# Designing a minibinder against a DUF4160 domain-containing protein

The target is a DUF4160 domain-containing protein from Burkholderiales.

Target sequence: MKPKIAWVILNMPAVLPPFRAWRIVIYPNDHRPPHVHVLGVEEHARFELLCDLARVKLYSQKGFTLQQLRQLAAYLTRHIGQLCQQWENIHG

Starting binder sequence: GDEEESNQIVKDYIESLIRRTEKLLKKLEYIENMEKMKKKAEEILKELKKYKEEGEGYDEEFLDYLNKEINNMEDQLEEILEELSQ

The predicted pose of the binder on its target:
Amino acid sequence: MKPKIAWVILNMPAVLPPFRAWRIVIYPNDHRPPHVHVLGVEEHARFELLCDLARVKLYSQKGFTLQQLRQLAAYLTRHIGQLCQQWENIHG
Amino acid sequence: GDEEESNQIVKDYIESLIRRTEKLLKKLEYIENMEKMKKKAEEILKELKKYKEEGEGYDEEFLDYLNKEINNMEDQLEEILEELSQ
Repeated sequence: MKPKIAWVILNMPAVLPPFRAWRIVIYPNDHRPPHVHVLGVEEHARFELLCDLARVKLYSQKGFTLQQLRQLAAYLTRHIGQLCQQWENIHG
Repeated sequence: GDEEESNQIVKDYIESLIRRTEKLLKKLEYIENMEKMKKKAEEILKELKKYKEEGEGYDEEFLDYLNKEINNMEDQLEEILEELSQ
């Protein structure tokens, strides 16, 4: 059985430096609205990019605590301009 | 305002737990001998919907506990479904 998360980490380029051990990626075949995935070994979260408002919104998660999600949201928000540009570069 | 925005991540967390619990219950609808898990998931969903409706007084440690309980049930169900498919 192949580790599903390890395959994604190796084959999906990160759009930001990892936050701790969690990679930030944009999948090339995802649909709007703009969003990013946060991937760990056993964790996954999806944050919607609210580019007009310059912030993120948690859409889904598994494996994270609330405090970890706060820290992730702050990190992603600090880089929101870069993330929104990367989304448009990939899906625009 | 600012207090509303600082609480938004908690509201989004609760919504994500509700969706996972509802998905879990939907899968359990068609599986026999899962009444204990079904009852536990229904109780968790009731608690999460209460938090969503009240919008204040969040016990964040309890919410993290509910998240872990949902994780455990999802993992157990995934193992059961994998065995049934073999």

All structures and effects on binding described here are computer predictions, not measurements.

Mutant 1. Arg19Pro and Arg20Ser change the binder's first helix, where the arginines hydrogen-bond to the backbone of target Tyr59 and Gln61, respectively, and Arg20 lies against target Lys62. Predicted affinity is far lower than for the starting design, our first baseline. No reliable pose emerges. Neither replacement has arginine's reach, and proline probably disrupts the helix too.

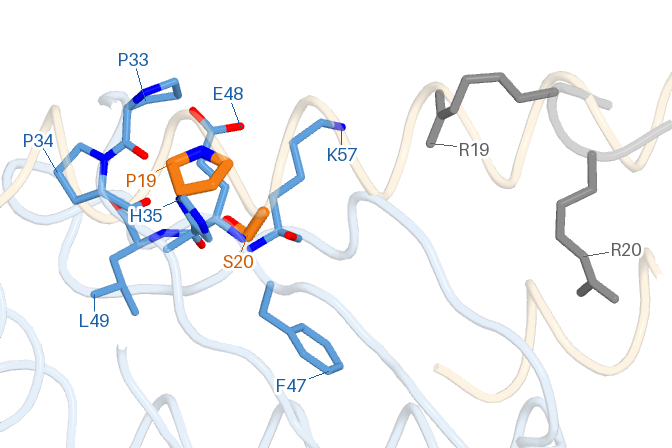
Arg19Pro and Arg20Ser overlaid on the baseline pose with target residues including Phe47, Glu48 and Lys57; old side chains are gray, new ones orange and target residues blue. Only one of the repeated predictions is pictured each time, with dashes for its possible hydrogen bonds; some don't hold up in repeat predictions, and the text doesn't count them.

Mutant 2. Gln76Glu alters a third-helix residue with no steady hold on the target. The mutation is expected to enhance affinity and enters the baseline. Glu76 makes no lasting contact either, so contacts do not explain the gain.

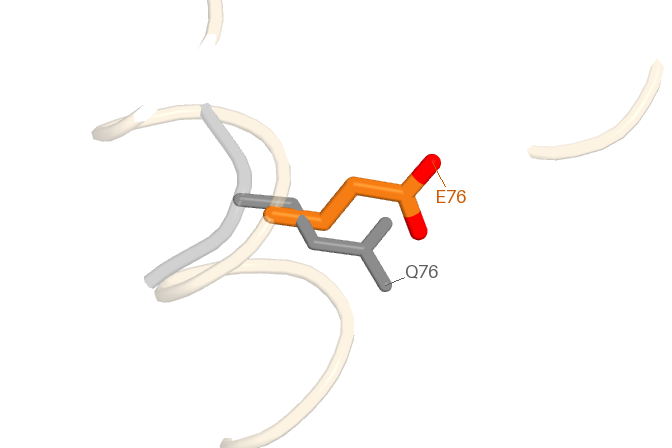
Gln76Glu, with no target residue near enough to draw.

Mutant 3. Arg19Val accompanies Asp64Leu. Arg19 bonds to and rests against target Tyr59, while Asp64, in the third helix, touches target Thr65 and hydrogen-bonds to the backbone of Leu66. The pair ranks far lower. The pose shifts, Val19 loses touch, and Leu64 simply packs against target Leu66. Nonpolar side chains cannot make those hydrogen bonds, which may explain the drop.

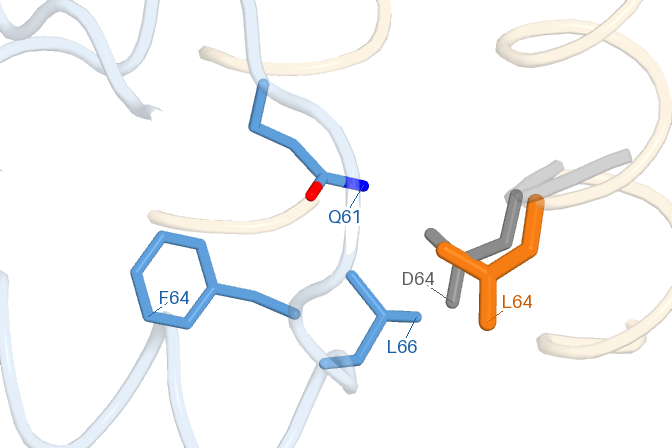
Asp64Leu with target Gln61, Phe64 and Leu66, the old binder overlaid on the new pose.

Mutant 4. Ile9Arg replaces a first-helix residue nestled against target Leu58, Leu69 and Arg70, while Arg19Pro again replaces the partner of target Tyr59. Predicted affinity falls sharply, and no dependable pose is found. A positive charge among leucines and beside an arginine is probably unwelcome, but the proline could be enough by itself.

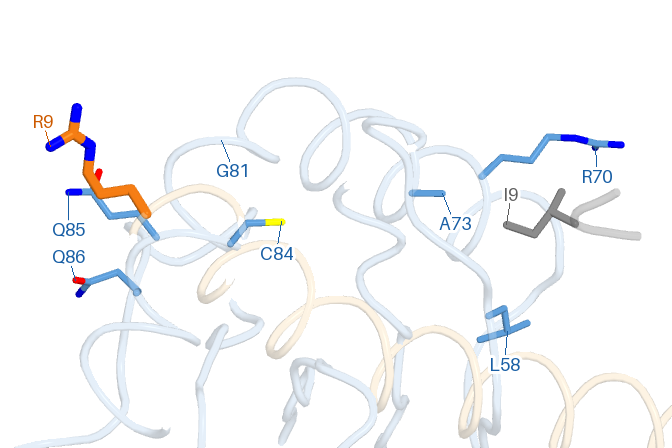
Ile9Arg overlaid on the baseline pose, with target residues including Leu58, Arg70 and Ala73.

Mutant 5. Gln8Ala shortens a first-helix side chain that only grazes target Lys57. Predicted affinity is essentially unchanged, and the baseline stays. Ala8 has no steady contact, although binder Asp12 gains a hydrogen bond to the backbone of target Leu58. The glutamine apparently contributes little.

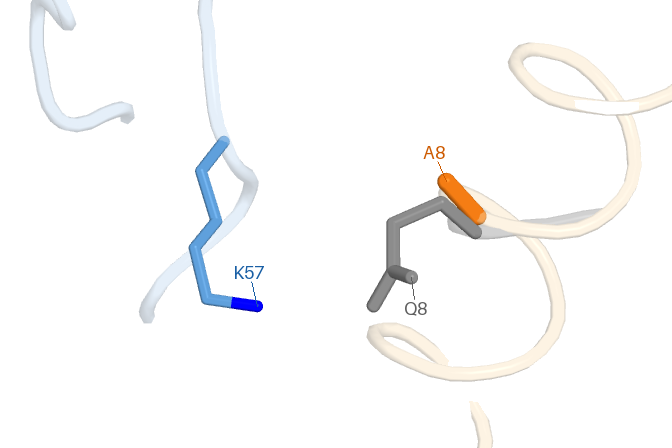
Gln8Ala with target Lys57.

Mutant 6. Gln8Arg changes the same residue beside target Lys57, and Val10Ala trims a side chain resting on target Leu66. This mutant ranks higher and becomes the baseline. Arg8 lies against target Arg55 despite their like charges, and Ala10 still touches Leu66. Binder Ser6 now packs against and hydrogen-bonds to target Arg70, while Ile9 trades target Leu58 for Ala73. The smaller alanine may let the helix settle differently, though either mutation could be responsible.

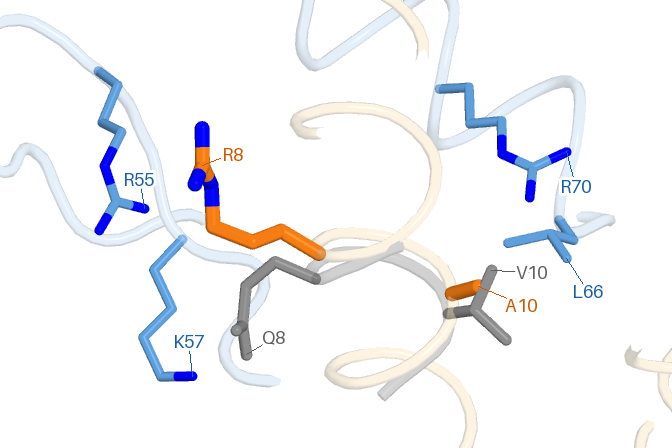
Gln8Arg and Val10Ala with target Arg55, Lys57, Leu66 and Arg70.

Mutant 7. Arg8Lys keeps the charge of the residue lying against target Arg55. The swap is expected to reduce affinity and is dropped. Lys8 remains near that positive charge but no longer packs there. Arginines can stack their flat guanidinium groups, so lysine plausibly keeps the repulsion without the compensation.

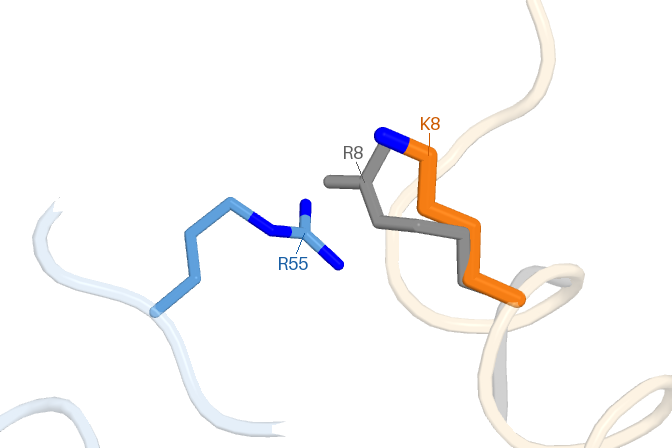
Arg8Lys with target Arg55.

Mutant 8. Ala10Arg enlarges the residue touching target Leu66, and Arg19Gln replaces the hydrogen-bond donor to the backbone of target Tyr59. Predicted affinity is much lower, with no trustworthy pose. Arg10 may crowd Leu66 and repel target Arg70, while glutamine may be too short to reach Tyr59.

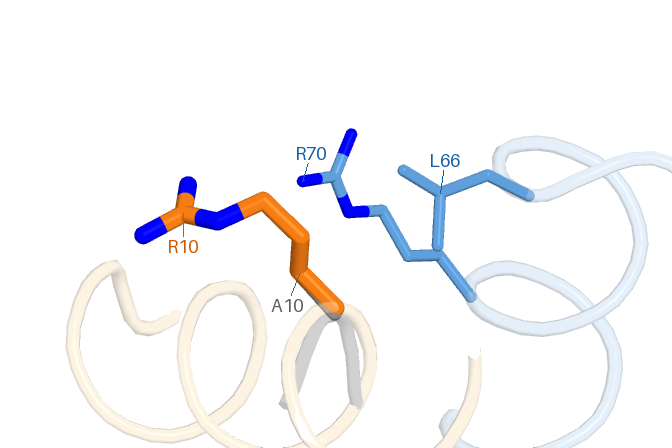
Ala10Arg with target Leu66 and Arg70.

Mutant 9. Asn71His puts a ring on the third helix where asparagine leans on target Lys62. It ranks about level with the baseline and is not kept. His71 only brushes the lysine, suggesting that close packing here matters little.

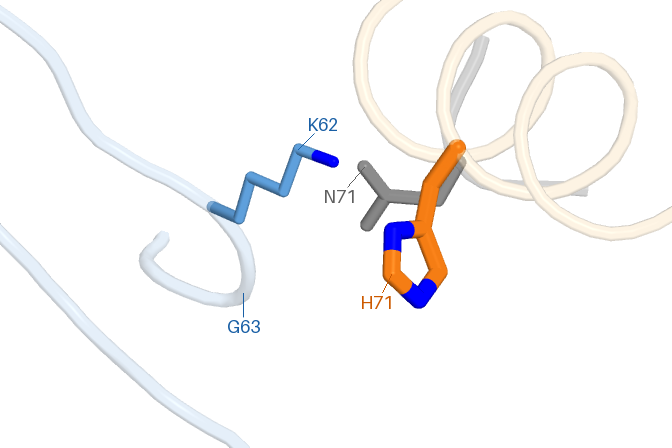
Asn71His with target Lys62 and Gly63.

Mutant 10. Asp12Glu and Tyr13Met change neighbors in the first helix. Asp12 forms a salt bridge with target Lys57, and touches Leu58 while bonding to its backbone; Tyr13 packs against target Gln61, Leu66 and Leu69. Predicted affinity holds steady, so the baseline stands. Glu12 keeps the backbone bond but merely packs against Lys57, and Met13 keeps the leucines but loses Gln61. Retaining the backbone bond and hydrophobic packing may suffice, or opposing effects may cancel.

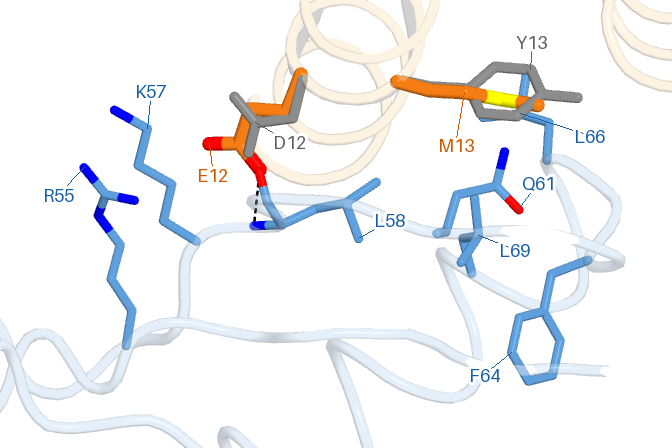
Asp12Glu and Tyr13Met with target residues including Lys57, Leu58, Gln61, Leu66 and Leu69.

Mutant 11. Asn67Asp alters a third-helix residue that hydrogen-bonds to target Gln61 and the backbone of Phe64. The mutant ranks lower. Asp67 scarcely reaches either, and binder Asp64 loses its hold on target Thr65 and Leu66, although binder Glu15 gains a salt bridge to Lys57. Asparagine can both donate and accept hydrogen bonds, whereas aspartate only accepts, so a donor is probably needed here.

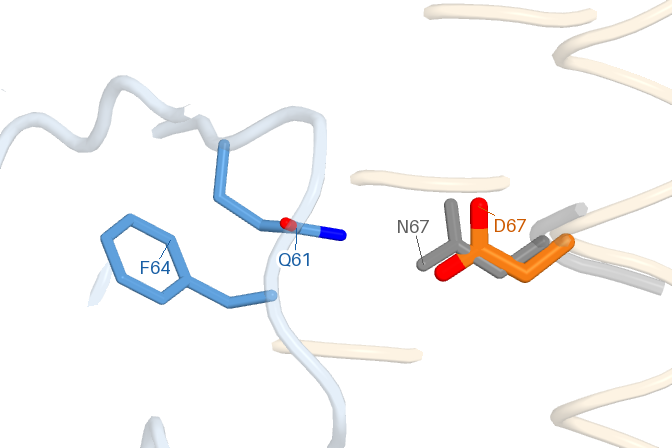
Asn67Asp with target Gln61 and Phe64.

Mutant 12. Ile9Met changes the residue now packed against target Leu69, Arg70 and Ala73, while Asp12Asn neutralizes the partner of target Lys57 and Leu58. Together they are expected to reduce affinity greatly. Met9 touches Leu58 instead of Ala73. Asn12 still touches Leu58 but loses the salt bridge and backbone bond, and binder Asn67 releases target Gln61. The missing carboxylate is a plausible cause, though flexible methionine may share the blame.

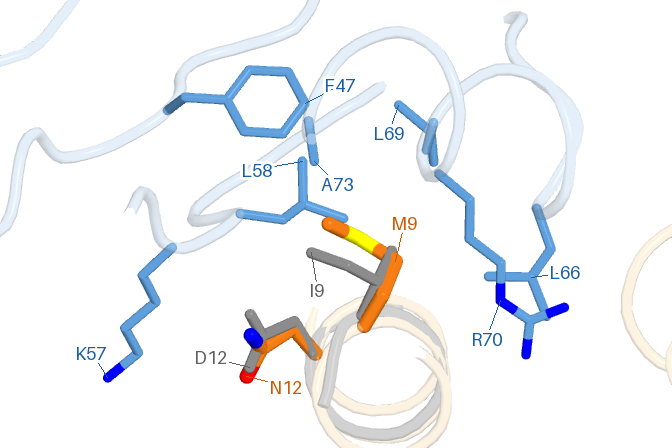
Ile9Met and Asp12Asn with target residues including Lys57, Leu58, Leu69, Arg70 and Ala73.

Mutant 13. Asp75Gly removes a third-helix side chain that forms a salt bridge with target Lys62. Predicted affinity drops steeply. Gly75 makes no steady contact, binder Asn67 loses its bond to target Gln61, and binder Asn71 leaves Lys62. The lost charge pair and glycine's tendency to loosen helices probably both matter.

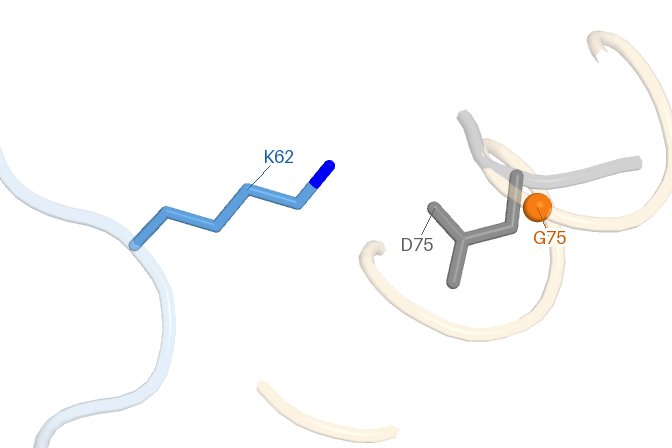
Asp75Gly with target Lys62.

Mutant 14. Tyr13Phe removes the hydroxyl from the ring against target Gln61, Leu66 and Leu69. Glu60Asp shortens a third-helix acid that touches target Leu66 and pairs with Arg70. Predicted affinity is higher, and both join the baseline. Phe13 keeps tyrosine's contacts and adds target Leu58, Asp60 preserves glutamate's contacts, and binder Glu15 gains a salt bridge to target Lys57. A fully nonpolar ring may suit this leucine patch better, but neither mutation is tested alone.

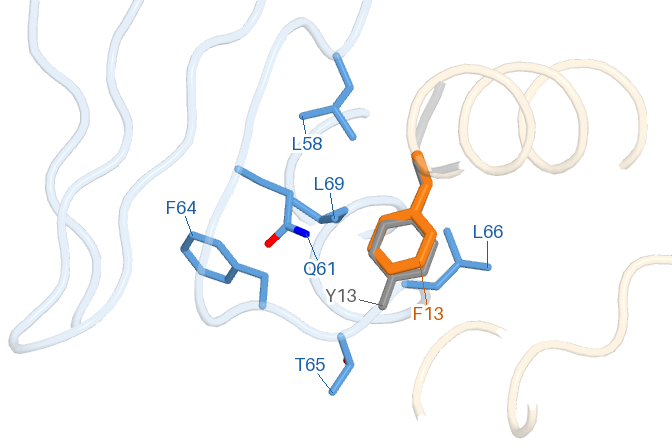
Tyr13Phe with target residues including Leu58, Gln61, Leu66 and Leu69.

Mutant 15. Phe13Met replaces that ring among the target's leucines, and Leu17Met changes a first-helix residue skimming target Gln61. The mutant ranks lower. Met13 retains Leu66 and Leu69 but loses Leu58 and Gln61, while Met17 has no steady contact. Methionine roughly matched tyrosine in mutant 10, also with a second mutation, but seems to cover this patch less well than phenylalanine.

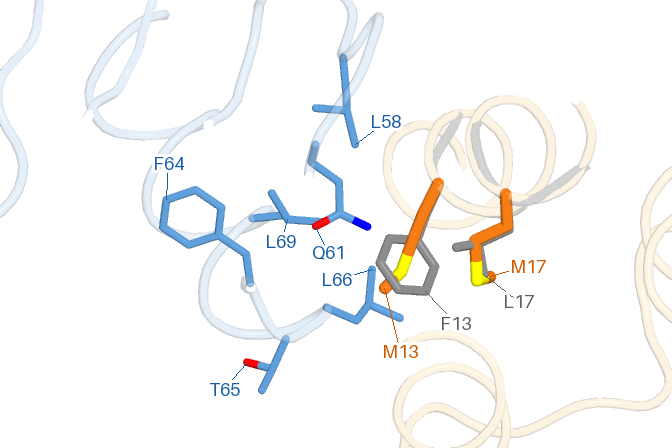
Phe13Met and Leu17Met with target residues including Leu58, Gln61, Leu66 and Leu69.

Mutant 16. Ala10Trp adds bulk at the contact with target Leu66, and Glu15Asp shortens the first-helix acid paired with target Lys57. A large reduction in affinity is predicted. Trp10 only grazes target Leu66 and Arg70, and Asp15 loses the salt bridge. Tryptophan may be too large to fit and aspartate too short to reach.

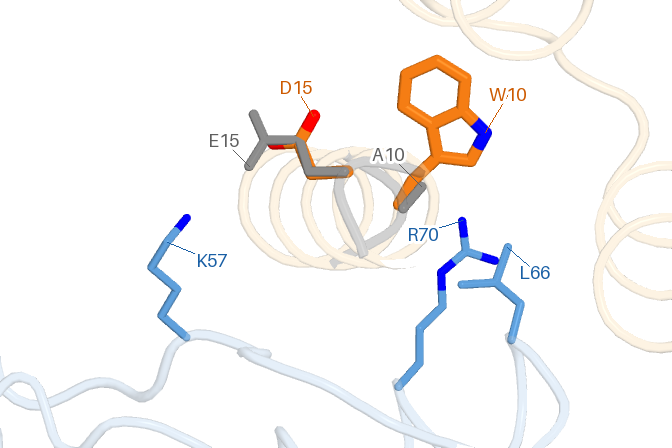
Ala10Trp and Glu15Asp with target Lys57, Leu66 and Arg70.

The best design is mutant 14, which carries Gln8Arg, Val10Ala, Tyr13Phe, Glu60Asp and Gln76Glu. Its predicted affinity is far higher than the starting design's, and its interface is modelled with confidence.

Final binder sequence: GDEEESNRIAKDFIESLIRRTEKLLKKLEYIENMEKMKKKAEEILKELKKYKEEGEGYDDEFLDYLNKEINNMEDELEEILEELSQ

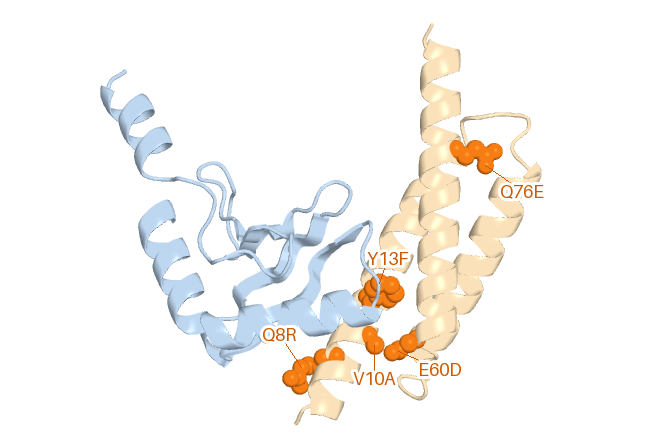
The final complex, with the target pale blue, the binder pale orange and side chains that differ from the start as orange spheres.

For this target, the predictions favor nonpolar packing against its leucines, surrounded by polar contacts. On the binder's first helix, that means isoleucine at 9, a small residue at 10 and phenylalanine at 13. Arginine is preferred to lysine at 8, beside target Arg55. Acids face the target's positive charges: binder Asp12 and Glu15 meet Lys57, Asp60 meets Arg70, and Glu74 and Asp75 meet Lys62. Binder Arg19, Arg20, Asp64 and Asn67 supply hydrogen bonds to the target's backbone. Glu76 is also favored, for no evident reason.

The predictions argue against aspartate at 67 and glycine at 75. They also discourage proline in the first helix, bulk at 10, positive charge at 9, and losing Arg19 or the acid at 12, although these lessons come from paired mutations and are less certain.